Mutational analysis of a minibinder against a Micromonosporaceae CIII-like protein

The target was an erythromycin biosynthesis protein CIII-like C-terminal domain-containing protein from Micromonosporaceae, possibly represented here by a single domain. Its binding site was a mostly helical surface combining hydrophobic and charged side chains.

Target sequence: MLVTLGTLVNRKELLTRVLAELARIPVDCVLAAGDRAAEIAAHAPAHVQVQPFADLGRLAASCTALICHGGFGSILHAVVHGLPVTVLPYNADQEWNAERMRAIGAGRRVGWDELGDGALAAAVEEMHSPPPLRAARLLAAELGSMPSPDQVADLLTAEIGATR

Starting sequence of the 76-residue binder: SALTPAERELLFDLLGARYKEAEKYFKELRAETDIEDPEENRKLFIAQWLADGWMSLLERVFGMSRASVRRRIYGQ

In silico complex, binder last:
């Protein structure tokens, strides 16, 4: 499982609260903690690997789910790789993204005020069940059938170079 | 293979036009979508994925920040 919080990693109190909840969840995970990675790692349990950066593109094949703050970049990475998400939203845009993921059945919202109540553990268990996984995989398959921007750019580059 | 500066400028303009169209479509669709309808919500995710994909590509290929890419596409 991958945990990424975007710029919220600059808030040590939020990272510490998330780490405390992950310690109580018996799922191997990677926590992307930015510049605080070394400081946070000193308090991490054995099943939580703390890193400054996590390349979701490389880790997605070995990940079963994502916990994130609900930033567009994190949501889109989860969707492309067919990962169910648990969202800890901090602002209105992140709340909206959390609601969109819930509405399609591939995500669940957990409030920051719900940490310590077992809500994160319950969400993680739910996101590892078949219904959210099926919903996430369906959307990923639809995206995977489409030409990517990278593929289009490669064709244009070749065409431009060939017109000399 | 390496493109000339003029060819790179042409490439930016072509990819920038793709981003501009994708962003417009995403914003229009966002305004009209009922996210409680799974099919409408999925279409909105696809539109968002395309717009973000074009921007990320422009940032990466041209070594530019998102703000710099937007300024060049939409003007000052």

All structures and effects on binding were computed, and none was measured experimentally. Each variant was made from, and compared with, the best design up to that point, called the reference.

1. The mutations E36N and L44W lowered predicted affinity. In the reference, binder E36 lay near the like-charged target E99, and L44 rested against target W96 and R100. The variant could not be placed reliably on the target, so its contacts offered no explanation.

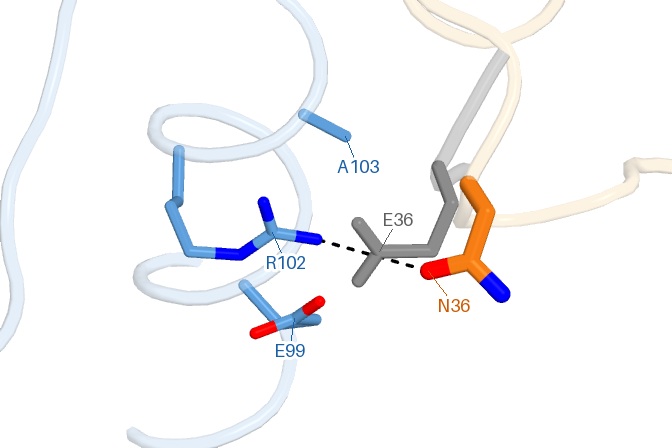
Binder E36N near target E99, R102 and A103, with the old side chain in gray, the new one in orange and target residues in blue. These views use one predicted model apiece and draw its polar contacts as dashes; the discussion ignores those that don't recur across predictions.

2. Here Y25M, R30K and L57V greatly raised predicted binding, and all were carried forward. Binder position 25 had no stable target contact before or after, and K30 still met target W96. V57 kept target P149 and D150 but left A153, while binder W49 gained target S148 and P149, and binder L11 gained target L156. The smaller valine may have allowed closer seating, although its effect was not isolated.

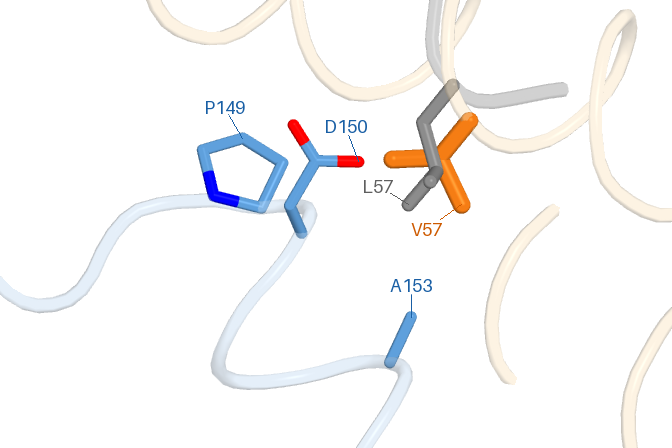
Binder L57V with target P149, D150 and A153.

3. The effect of L11I and I46R was a large fall in computed affinity. Binder I11 retained target I160 but lost L156. R46 stayed against target E142 and L143, but it and binder W49 both lost target M146, and the salt bridge from binder R42 to target E142 disappeared. Arginine probably suited this partly nonpolar patch poorly.

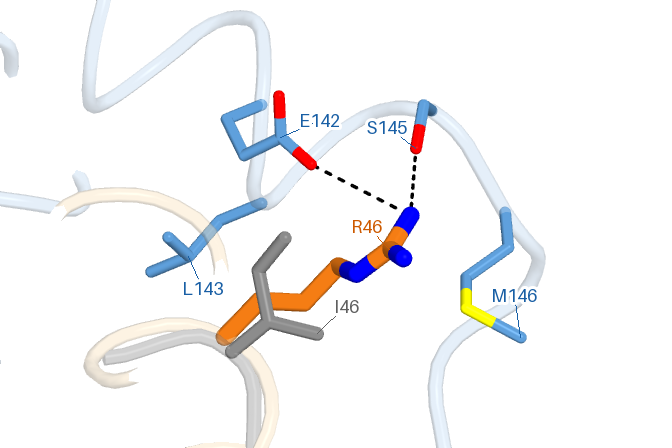
Binder I46R with target E142, L143, S145 and M146.

4. The L15N, E36K and R42Q variant lost substantial predicted affinity. In the reference, binder L15 touched target A153, while E36 and R42 formed salt bridges with target R102 and E142, respectively. The mutations removed a hydrophobic side chain and both complementary charges, a plausible cause, though no dependable model of the complex emerged.

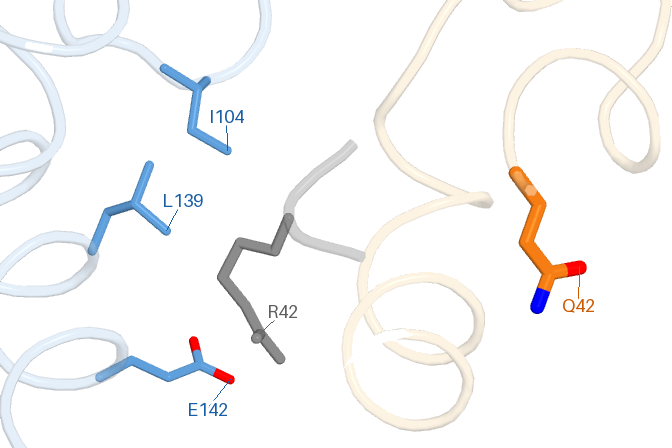
Binder R42Q, overlaid on the reference pose, with target I104, L139 and E142.

5. Together, L14H and D52E were predicted to be detrimental to binding. Binder position 14 only grazed target L156 and I160 with either side chain. E52 kept target L76 but lost F72, suggesting that the longer acid fitted less well.

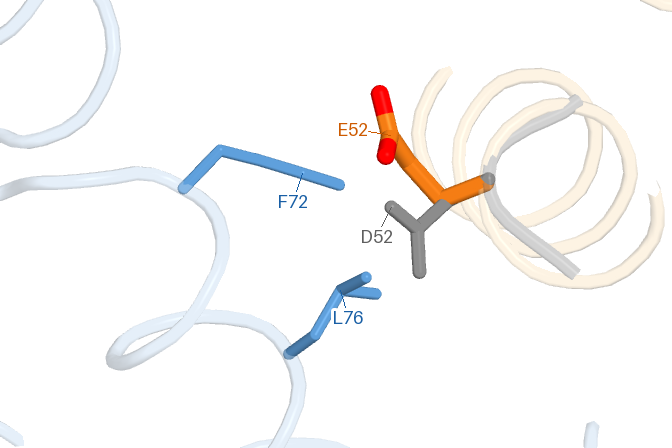
Binder D52E with target F72 and L76.

6. The K30Q and F45R variant was modelled to bind far less tightly than the reference. Binder K30 had contacted target W96, and F45 had sat among target I75, V79, R100, M101, I104 and L139. No reliable binding geometry remained, probably because burying a charge in this largely hydrophobic pocket was costly.

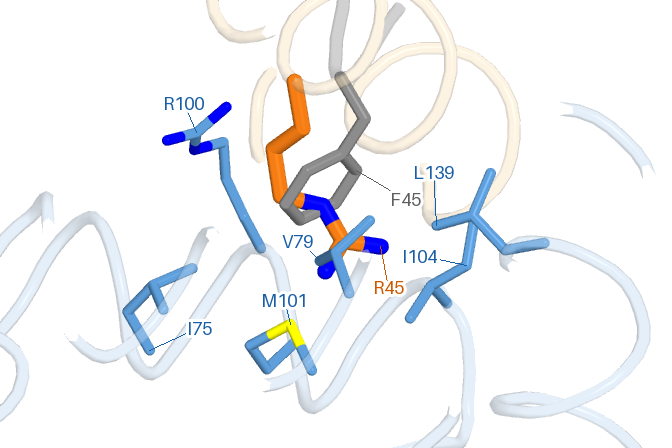
Binder F45R, overlaid on the reference pose, with target I75, V79, R100, M101, I104 and L139.

7. With R42Y, L44D and R60E, predicted affinity went sharply down. Binder Y42 lay against target L139 and E142 without the former salt bridge, and E60 lost the pairing with target D150. D44 exchanged packing against target W96 and R100 for a salt bridge to R100, which apparently did not offset the losses.

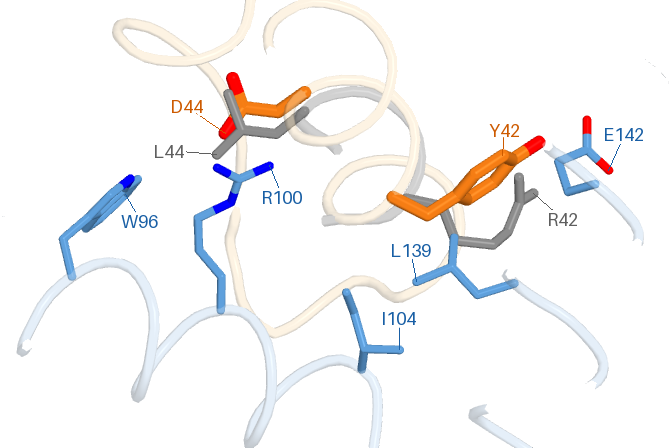
Binder R42Y and L44D with target W96, R100, I104, L139 and E142.

8. Here A2E and E36D kept predicted binding about steady and were not adopted. Binder position 2 went from a backbone hydrogen bond with target R164 to a marginal contact. D36, like the glutamate, paired with target R102 while lying near E99, suggesting that either acid served.

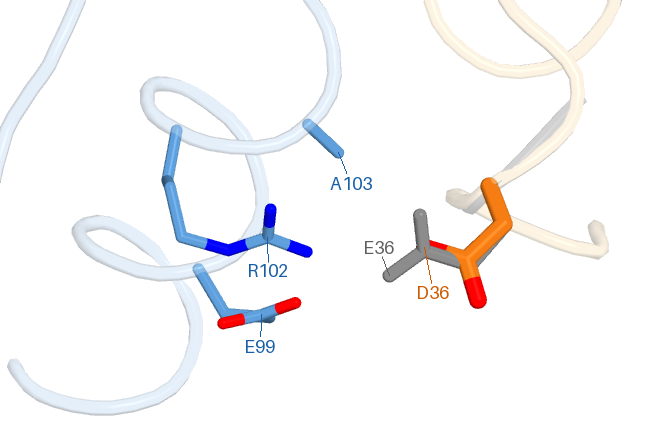
Binder E36D with target E99, R102 and A103.

9. Introducing L3Y and R42N reduced computed affinity. Binder Y3 kept target I160 and replaced packing against T157 with a hydrogen bond to its backbone. N42 retained target L139 but, being neutral, could not form the salt bridge to E142, which may have contributed. Binder L11 also lost target L156.

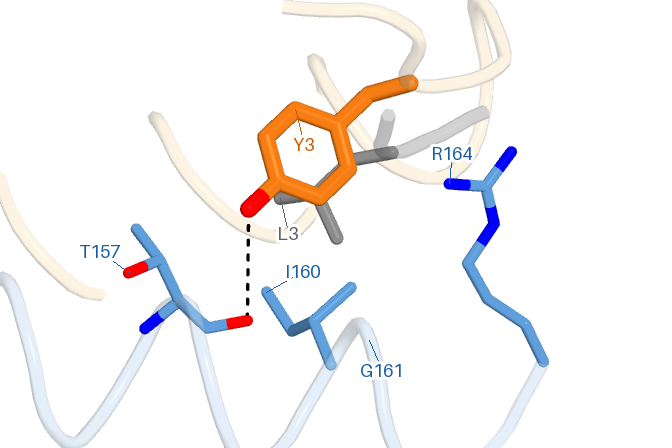
Binder L3Y with target T157, I160, G161 and R164.

10. The F45L, I46T and D52P variant showed a large loss of predicted affinity. Binder L45 no longer reached target I75, V79 or M101, suggesting that leucine underfilled the pocket. T46 lost target E142, and P52 lost target L76. Proline may also have strained the binder's second helix.

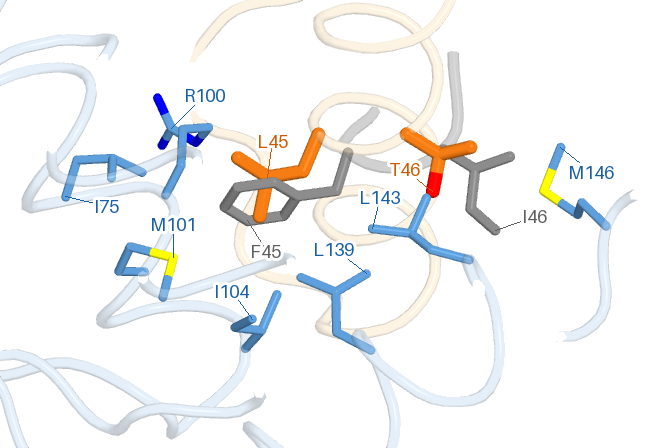
Binder F45L and I46T with target I75, R100, M101, I104, L139, L143 and M146.

11. Applied to the reference, L44V and G53W were predicted to be strongly detrimental. Binder V44 kept target W96 but lost R100. Where glycine had only brushed target P149, W53 contacted M146, P149 and V152 and hydrogen-bonded to the P147 backbone. However, binder L3, L10 and L11 lost target T157, I160 and L156, respectively, so the added bulk may have shifted the binder.

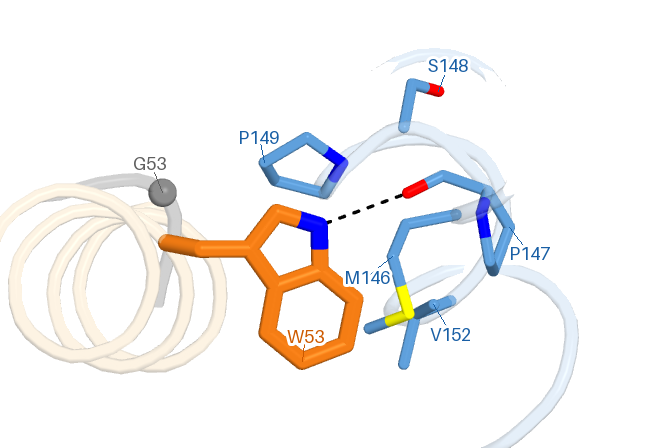
Binder G53W with target M146, P147, S148, P149 and V152.

12. The I35P and D37S variant was predicted to bind more tightly and became the reference. Binder I35 had rested on target E99 and R100, whereas P35 only skimmed E99, R102 and A103. Position 37, previously without stable contact, now grazed target A103. Binder F26 gained target W96, P38 gained target I104, and N41 exchanged its hydrogen bond to the target R100 backbone for another to that residue. The benefit may therefore have come indirectly, from a reshaped loop.

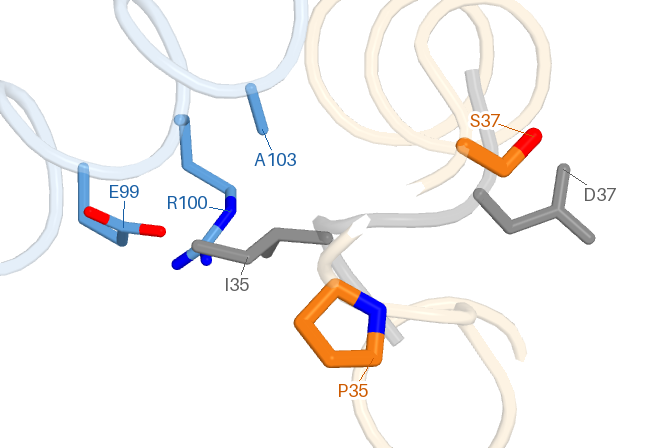
Binder I35P and D37S with target E99, R100 and A103.

13. With E7L and I46V, computed affinity dropped steeply. Binder E7 had touched target I160 and formed a salt bridge with R164, whereas L7 made no lasting contact, and nearby A2, L3 and L10 also lost interactions. V46 gave up packing against target L139, E142 and M146 for slight contact with E142 and L143. Both binder helices thus appeared less firmly anchored.

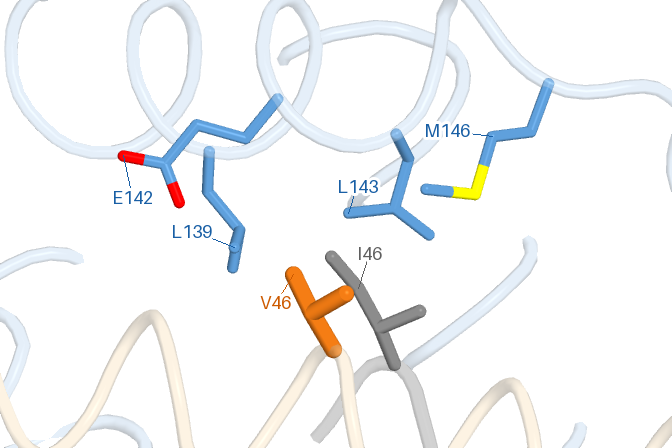
Binder I46V with target L139, E142, L143 and M146.

14. Here W49Y and W54Y raised predicted binding, and both were carried forward. Binder Y49 retained target F72, L76, L143 and P149 but released M146 and S148. Y54 kept target P149 and V152, and binder L15 gained target L156. The smaller rings may have fitted more easily, but the contacts did not clearly explain the gain.

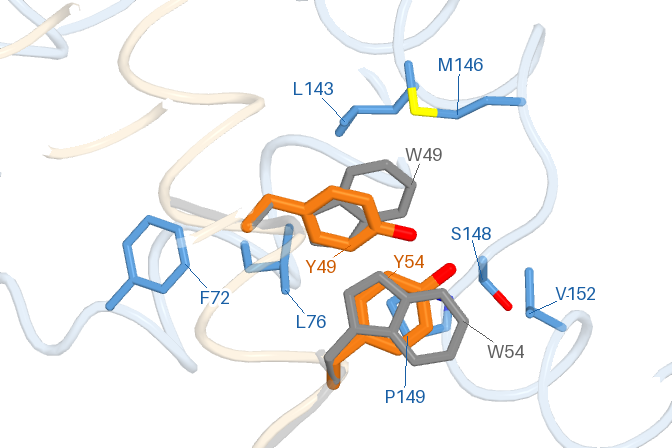
Binder W49Y and W54Y with target F72, L76, L143, M146, S148, P149 and V152.

15. The effect of L15W and V57N was a large decrease in predicted affinity. Binder W15 kept target A153 and L156, while N57 traded packing against target P149 and D150 for a hydrogen bond to the P149 backbone. Binder S1, L3 and Y49 lost target R164, T157 and F72, respectively, suggesting that the added bulk or polarity disturbed the wider fit.

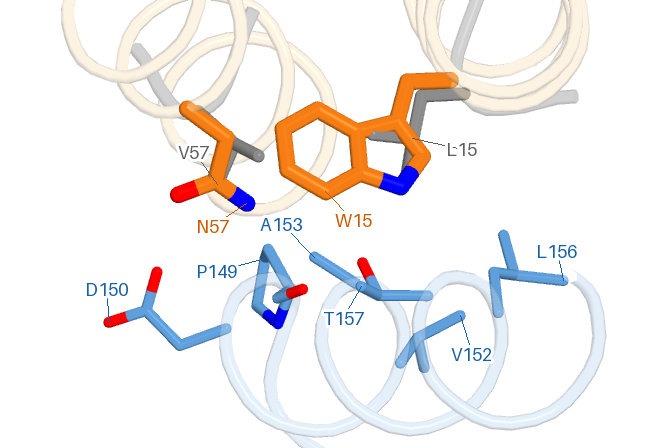
Binder L15W and V57N with target P149, D150, V152, A153, L156 and T157.

16. The L3E, L44P and Y54F variant lost predicted affinity. Binder E3 met target T157 only lightly, and P44 kept target W96 but lost R100. F54 preserved the contacts with target P149 and V152. Binder F45 lost target F72 and L76, possibly because proline distorted the helix, and new salt bridges elsewhere apparently did not compensate.

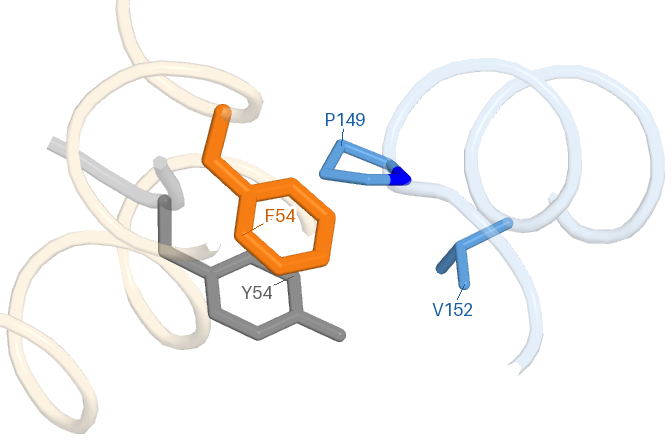
Binder Y54F with target P149 and V152.

17. The reversions P35I and Y54W were predicted to be detrimental to binding. Binder I35 kept a faint contact with target A103 but not R102, and W54 still met target P149 and V152. The cost may have been indirect, since binder S1 and Q48 lost hydrogen bonds to target R164 and N97, and L15 lost target L156.

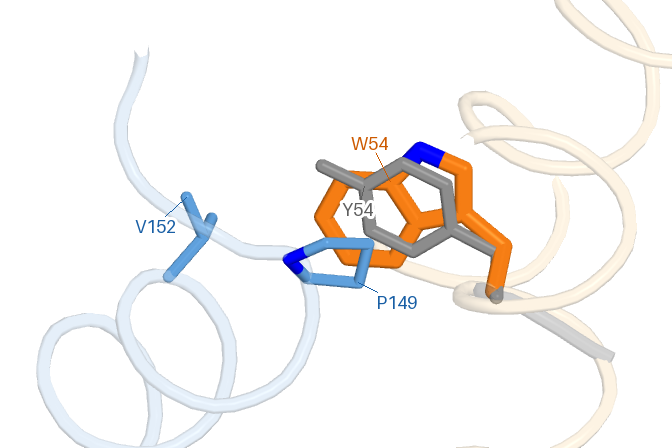
Binder Y54W with target P149 and V152.

The best design was variant 14, which carried Y25M, R30K, I35P, D37S, W49Y, W54Y and L57V. It was predicted to bind far better than the starting design, with a confidently modelled interface.

Final sequence: SALTPAERELLFDLLGARYKEAEKMFKELKAETDPESPEENRKLFIAQYLADGYMSVLERVFGMSRASVRRRIYGQ

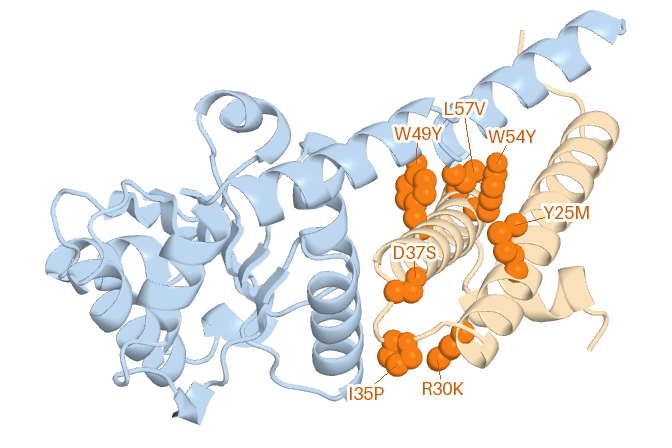
The final complex, with the target in pale blue, the binder in pale orange and side chains differing from the start as orange spheres.

Because mutations were always combined, preferences at individual positions remained inferences. The predictions favored a hydrophobic core on the binder's second helix: phenylalanine at 45 in the pocket around target I75, V79 and M101, isoleucine at 46 against target M146, and leucine at 44 against target W96 and R100. They also favored tyrosines at 49 and 54 and a compact valine at 57, all around target P149. On the first helix, binder leucines 10, 11, 14 and 15 covered target A153, L156 and I160.

Around this core, the predictions favored complementary charges, with acids at binder 7 and 36 facing target R164 and R102, and arginines at 42 and 60 facing target E142 and D150. Proline at 35 with serine at 37 suited the binder's connecting loop. Changes to avoid, on the same computed evidence, were charged or smaller residues at 44 to 46, prolines at 44 or 52, bulk at 53 and removal of those salt bridges, even when new contacts formed elsewhere.